Biochemist: Which surface does this nanobody cover on its target, restriction endonuclease subunit S from Bacillota?

Structural biologist: A patch of strands and loops, together with neighbouring helices. All the structures and outcomes we discuss are computed, not measured.

Biochemist: The target sequence is: MKLTWEQRKLGDVLEEFSNKSTVEDEYTVLSSTNTGMEFRDGRVSGTSNLGYKIIEIDDLVLSPQNLWLGNININNLEKGLVSPSYKTFKLRNIDKEFFRPQLRTKKMLELYKQASVQGASVVRRNLDMDLFEQIELNIPMIEEQAKIGEYFLRLFQVLCKHKKLI

The starting nanobody is: EVQLVESGGGLVQAGGSLRLSCAASGSSIDDYLVGWYRQAPGKQRVVVASINRLGKIYYSNSVKGRFTISRDNAKNTVYLQMNSLKPEDTAVYYCWLINLLGVSYWGQGTQVTVSS

Folding the sequences together gives this model.
């Protein structure tokens, strides 16, 4: 395989946005977790979801307080609302299927932790956006990313078919 | 190839109950977010309930308190118990799952019709 790799910063492939809803219950409420995107109850303890952020499929969502624990996902469920506490990004010039498996590697989790500052408690850290955006990835050209992303999808399907019970 | 086969739909009077089943084949559902969508005539397909790999459950507001989702990983099957059915629940119900890499699989759908 002939690959031309280059270093790219997260700031070069992520464009932060905030598209706040002005309509109560406009879309299904979603949550980002350290294991994936999921559906969530639209209101917690009777609170409004006005001002929640609208996200589309393929938007990236992360929790600045929990990123170091792996709370970062590319939305694969549906158009929805997320809490204002999340940061939301468009992907730019990066293949989502190439990128998604790399979001929570051991190396990336350590980099997220280094980009985070411990807050008032031992379990709370605050993401420093400048440090986050400077995190570097070595990635191939976009055409090779798509091929590698397709390979990851096929490999995962094979592993799921042959999952062992031990 | 992952296949999902729904069963248990039908015609029922308002206030009645139905239990939908979704048998999965071609993959274990253990690591999937699984659930049910429905599509009423002329409407978009919308999520009704989901259950994640750790057992955390979501219900839409329209069905909360009336529907119960469950999963049986040993039988590779997802269930939806639907109680206190209303005419508004009339729809095609789809079993759905999504893997960690974002690939979704859909069943063929089963019709639920609630008459007054």

Structural biologist: Numbering runs sequentially along each chain, with no antibody scheme. The binder's CDR2 and nearby framework cover target residues E38 to D41, CDR1 reaches K163, and CDR3 spans from L77 to the helix bearing F156. We compare each variant with the reference, the best design so far.

Biochemist: Take Y58H/L100S/S104N. Binder Y58 in CDR2 lies against target F39, R40 and D41; in CDR3, L100 grazes the target and S104 has no steady contact. Does this variant reduce binding?

Structural biologist: No, predicted binding holds, and the reference stays. H58 hydrogen-bonds to target D41 and N104 to N76, but salt bridges to K163 and E38 disappear. Gains and losses may cancel.

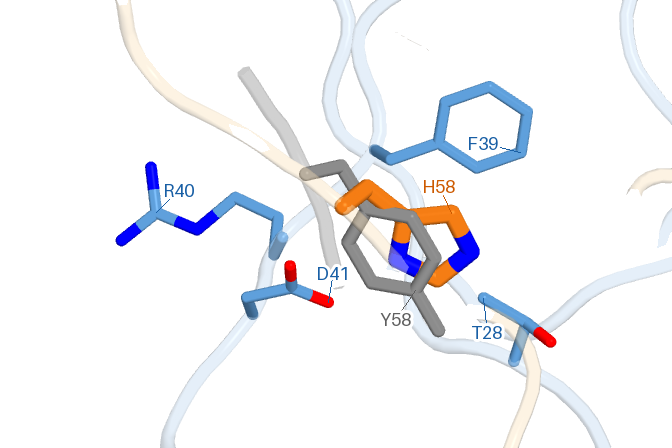
Y58H beside target F39, R40 and D41, with the old side chain gray, the new one orange and target residues blue. In every panel, a dashed line is a polar contact in that particular model; the text counts only contacts that most of the models share.

Biochemist: Does Y58P, replacing that same ring over target F39, favour binding or disfavour it?

Structural biologist: Disfavours it, in the prediction. Proline touches the same three target residues, so the contacts don't explain the loss. It may strain the binder's strand, since it cannot donate a backbone hydrogen bond.

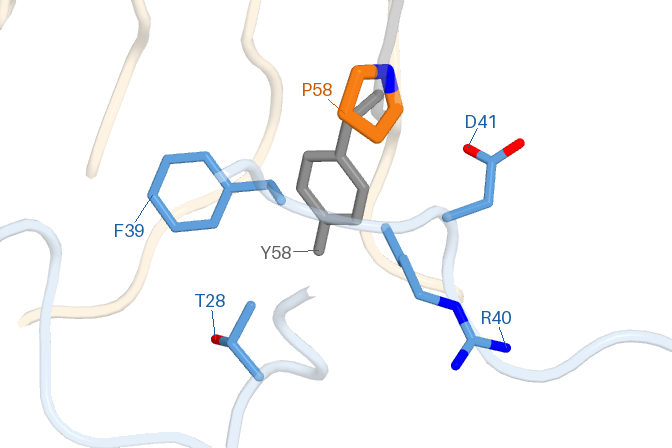
Y58P beside target F39, R40 and D41.

Biochemist: In Y58H/L100S/L101F, the additional CDR3 residue, L101, rests on target L153 and F156 and bonds through its backbone to the target's R100. Does affinity go up or down?

Structural biologist: Up, as modelled, making this the reference. The pose shifts, F101 meets target F156, L159 and C160, and binder Y32 and L33 gain contacts around G36 to F39. The other two substitutions made no apparent difference alongside S104N, which points to the aromatic ring suiting this hydrophobic helix, though L101F is not tested alone.

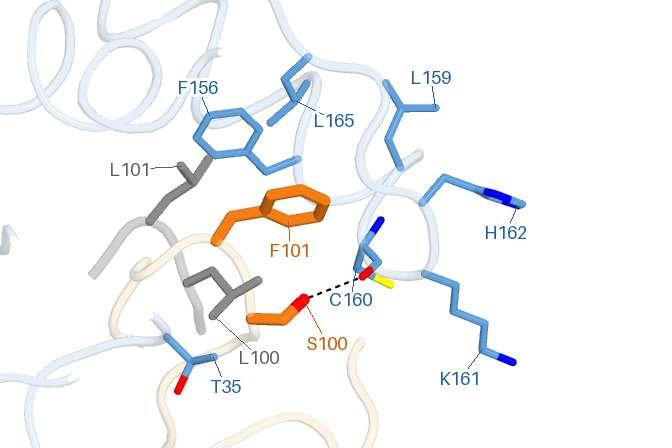
L101F and L100S near target T35, F156, L159 and C160.

Biochemist: Binder D31 in CDR1 just brushes target C160, and I98 in CDR3 sits against N76. My colleague thinks D31T/I98L binds more poorly than the reference. Is that true?

Structural biologist: No, it is predicted to bind more strongly, and both substitutions carry forward. T31 has no steady contact and L98 still sits against target N76, leaving no evident explanation in the contacts.

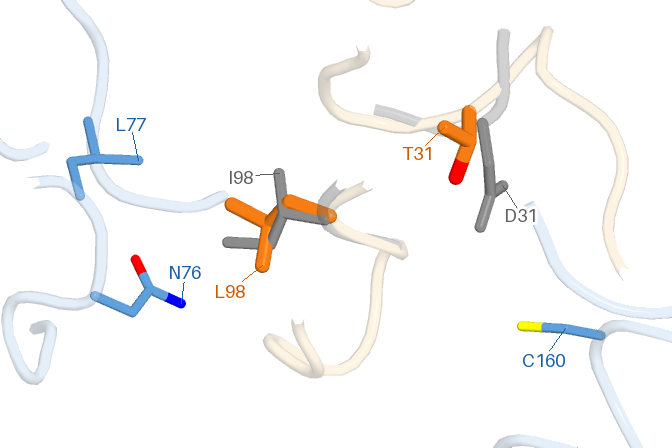
I98L and D31T with target N76, L77 and C160.

Biochemist: Binder Y32 in CDR1 lies on target T35 and G36 and bonds to the backbone of G36 and M37. F101 nestles among F156, L159, C160 and L165. Is Y32R/F101Y harmful or helpful?

Structural biologist: Very harmful, the prediction says. R32 loses those contacts and brings positive charge near target K163, while Y101 keeps only F156. Charge repulsion or a hydroxyl in a hydrophobic site could each be responsible.

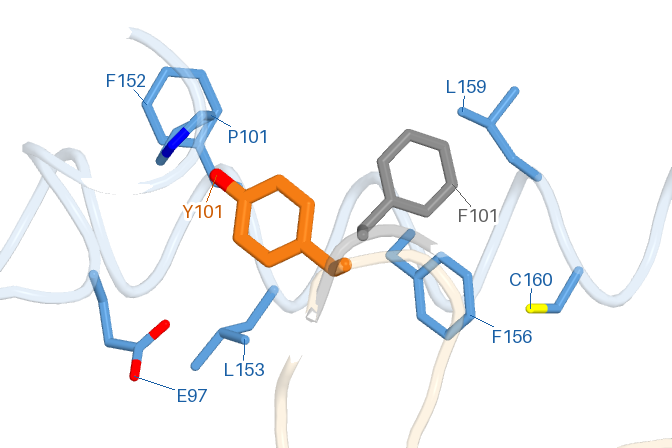
F101Y among target L153, F156, L159 and C160.

Biochemist: L98G removes the CDR3 side chain resting on target N76. Does it reduce binding?

Structural biologist: No, it increases predicted binding and becomes the reference. Glycine makes no steady contact, but the pose shifts: binder N99 bonds through its backbone to target N76, and D30 and T31 engage K163, although Y32 loses contacts. Less bulk or more flexibility probably lets the loop settle differently.

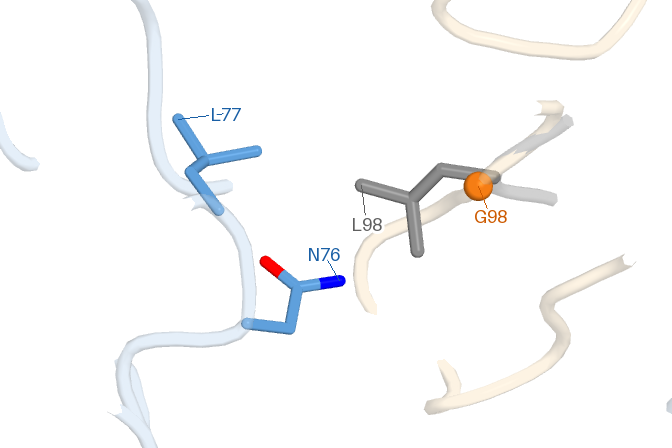
L98G beside target N76 and L77.

Biochemist: Binder T31 now leans on target K163, and G102 in CDR3 skims E97, R100 and L153. Does T31E/G102Y favour binding or disfavour it?

Structural biologist: Strongly disfavours it, as computed. E31 still leans on target K163 without forming a salt bridge, and Y102 makes only glancing contacts. Binder F101, V103 and R53 lose their packing with L165, Q157 and I166. I suspect the tyrosine crowds CDR3, but the pair isn't separated.

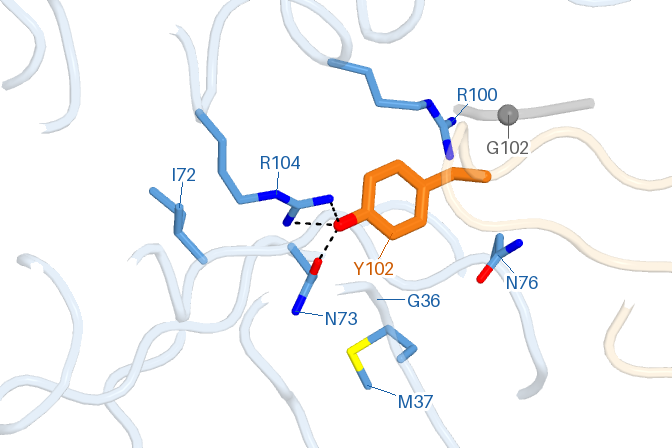
G102Y near target N73, N76, R100 and R104.

Biochemist: S28 in CDR1 is at the fringe of target K163. Would you say S28D pushes affinity up or down?

Structural biologist: Neither direction, the prediction suggests, so we keep the reference. D28 does form a salt bridge with K163, but binder D30 already pairs with that lysine, and a second partner may add little.

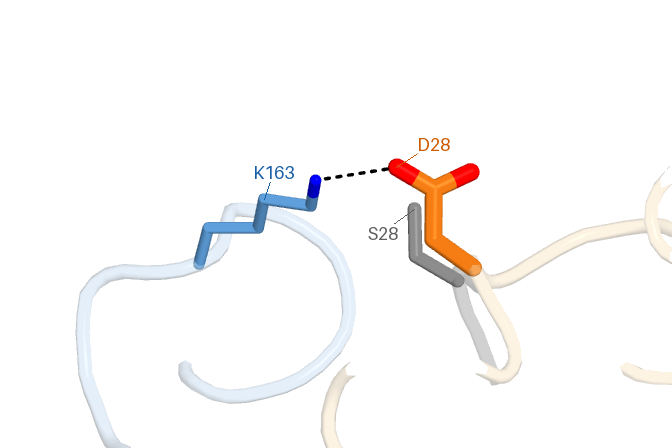
S28D beside target K163.

Biochemist: In CDR3, W96 rests on target L77, and S100 lightly contacts T35, G36, N73, R100 and R104. Is my colleague justified in expecting W96S/S100H to bind more poorly?

Structural biologist: Yes, predicted binding is far weaker. S96 loses touch with the target, and binder L33 and Y37 lose contacts with F39 and L77, although the H100 backbone bonds to target N76 and R100. Removing the large hydrophobic ring is a plausible cause, but histidine may contribute.

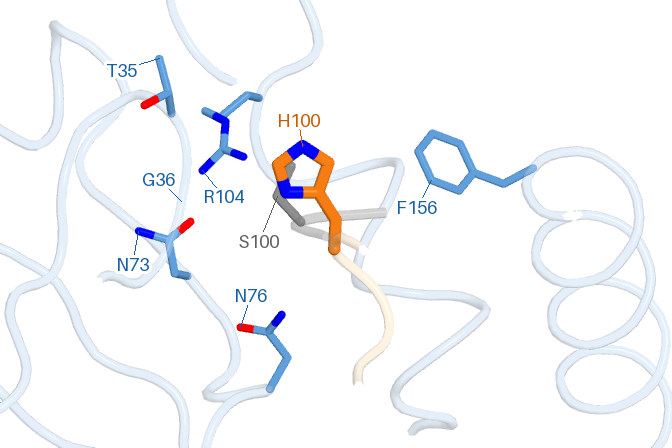
S100H among target T35, G36, N73, N76 and R104.

Biochemist: N99 in CDR3 makes that backbone hydrogen bond to target N76. Is N99D harmful or helpful?

Structural biologist: Harmful, according to the model. D99 has no steady contact, the pose shifts, and binder D30 and T31 let go of target K163. Aspartate has the same backbone, so its charge may unsettle the loop and break the bond indirectly.

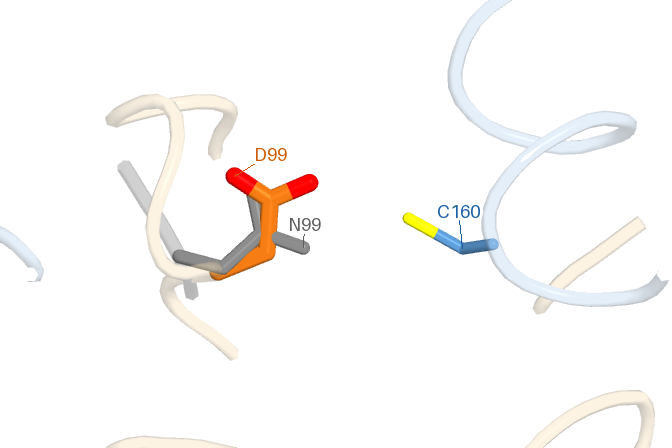
N99D near target C160.

Biochemist: S100R/F101A/V103R changes lightly engaged S100, plus F101 on target F156 and L165, and V103 on F156 and Q157. Does it reduce binding?

Structural biologist: Yes, predicted binding drops sharply. The binder adopts a different pose, and none of the three new residues holds a steady contact. The likely trouble is stripping hydrophobic cover from F156 while adding positive charge near the target's own arginines.

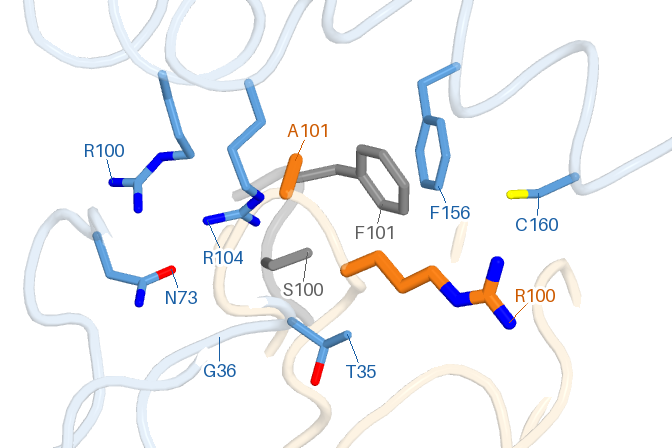
S100R and F101A with target R100, R104, F156 and C160.

Biochemist: Binder H58 touches target F39 and hydrogen-bonds to D41 and the R40 backbone, while S100 makes only light contacts. Does H58Y/S100R favour binding or disfavour it?

Structural biologist: Disfavours it, computationally. Y58 packs there without those bonds, and the new arginine bonds through its backbone to target R104. The pose shifts, costing contacts with K163 and I166. Since the earlier tyrosine-to-histidine swap came in a neutral variant, I lean towards blaming the arginine, without proof.

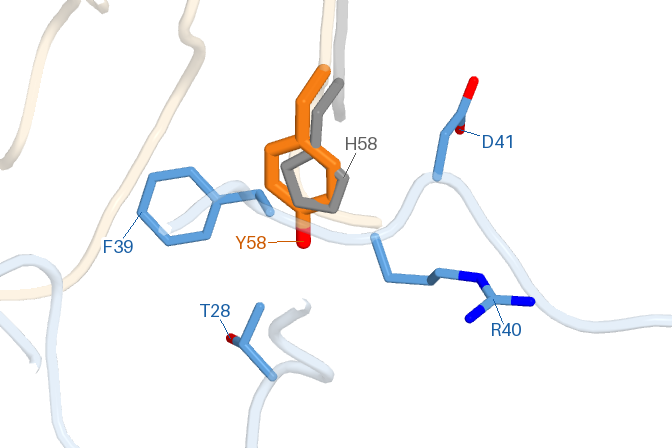
H58Y beside target F39, R40 and D41.

Biochemist: L33 in CDR1 sits against target F39. In your opinion, does L33Q move affinity up or down?

Structural biologist: Down, as predicted. Glutamine trades that packing for a hydrogen bond to the backbone of target M37. In this setting, the polar bond seems a poor replacement for hydrophobic contact.

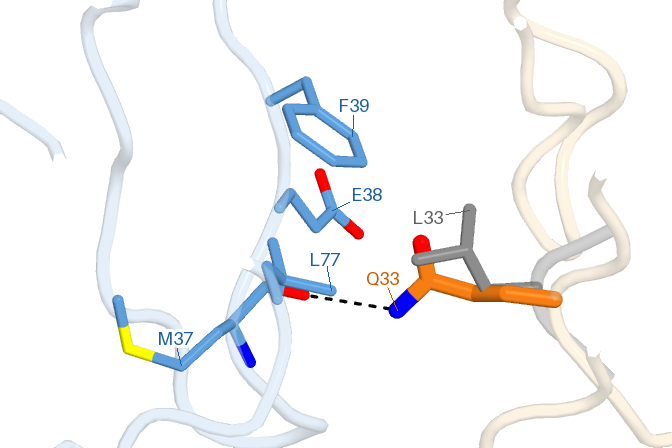
L33Q near target M37, E38 and F39.

Biochemist: Binder D30 pairs with target K163, Y59 in CDR2 grazes D41, and V103 lies on F156 and Q157. My colleague expects weaker binding from D30S/Y59W/V103L. Do you?

Structural biologist: No, predicted binding is comparable, and the reference stands. S30 gives up the salt bridge, W59 remains peripheral, and L33 slips off target F39, but L103 adds L153 and C160. Broader packing on the helix may offset the losses.

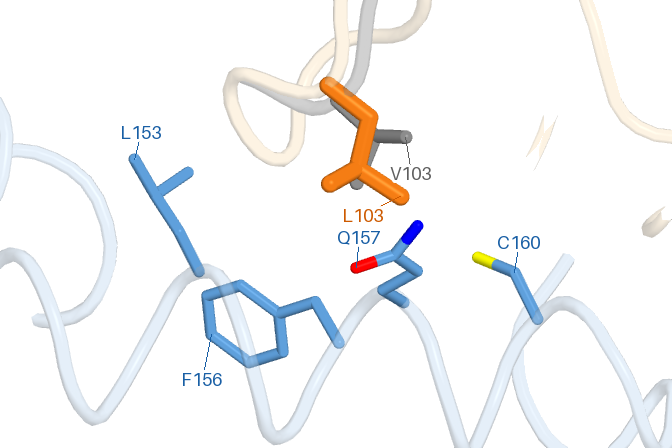
V103L against target L153, F156, Q157 and C160.

Biochemist: K56 in CDR2 only just reaches target E38. Is K56R harmful or helpful?

Structural biologist: Neither, apparently, in the model, so it isn't kept. Arginine forms a salt bridge with E38, but the pairing may barely repay the cost of displacing water and ordering a long side chain.

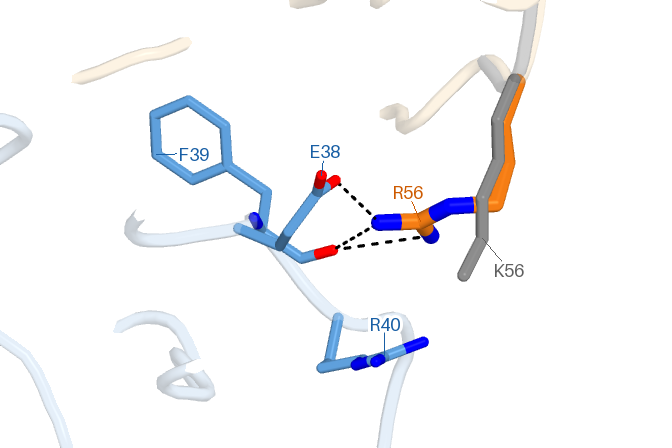
K56R beside target E38, F39 and R40.

Biochemist: G26F/L33Q changes G26 in CDR1, which skims target K161, along with L33 on F39. Does it reduce binding?

Structural biologist: No, modelled binding holds, leaving the reference unchanged. Q33 again bonds to the target's M37 backbone. The pose shifts, with F26 against C160 and binder V2 reaching Q157 and K161, while K163 and I166 contacts are lost. Since L33Q alone is unfavourable, G26F appears to compensate.

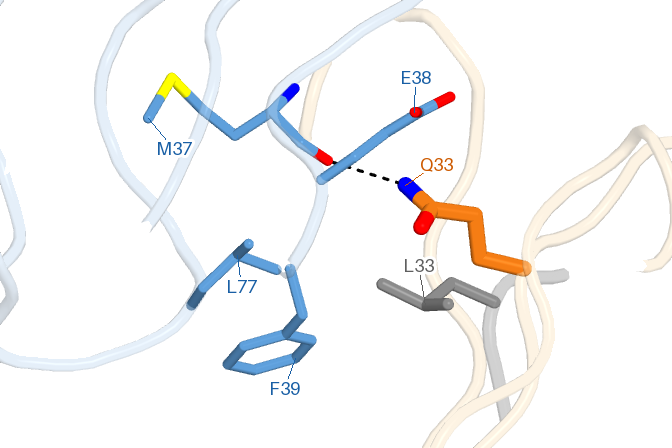
L33Q with target M37, F39 and L77.

Biochemist: Which design is best overall?

Structural biologist: The one carrying D31T/Y58H/I98G/L100S/L101F, with far better predicted binding than the start and a confidently modelled interface. Its sequence is: EVQLVESGGGLVQAGGSLRLSCAASGSSIDTYLVGWYRQAPGKQRVVVASINRLGKIHYSNSVKGRFTISRDNAKNTVYLQMNSLKPEDTAVYYCWLGNSFGVSYWGQGTQVTVSS

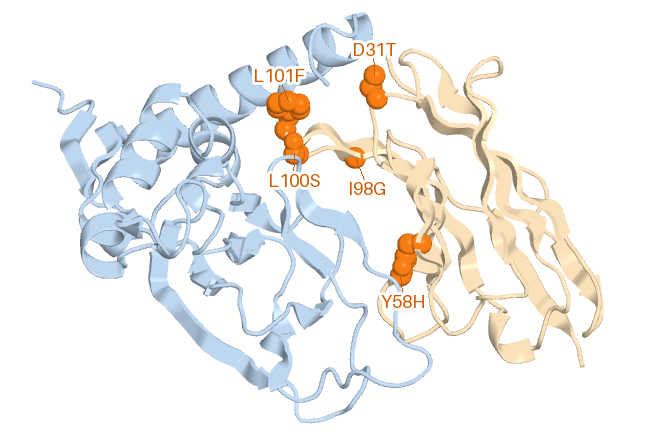
The final complex, with the target pale blue, the binder pale orange and side chains that differ from the start as orange spheres.

Biochemist: So what does this target want from a binder?

Structural biologist: The predictions favour covering two hydrophobic areas. On the target's F156 helix, they favour phenylalanine at binder position 101 and valine, or perhaps leucine, at 103. Around target F39 and L77, the binder uses L33, framework V47, S50 and the large ring of W96, with H58 adding hydrogen bonds to R40 and D41. Between these areas, CDR3 fares best with glycine at 98 and neutral asparagine at 99, whose backbone bonds to target N76. At the edge, binder D30 and T31 meet K163, and R53 meets I166.

Extra salt bridges from binder positions 28 and 56 bring no predicted gain. Avoid proline at 58, aspartate at 99 and uncompensated glutamine at 33. More tentatively, because these come from combined substitutions, avoid histidine or arginine at 100, bulk at 102, arginine at 32 or 103, and giving up W96 or F101.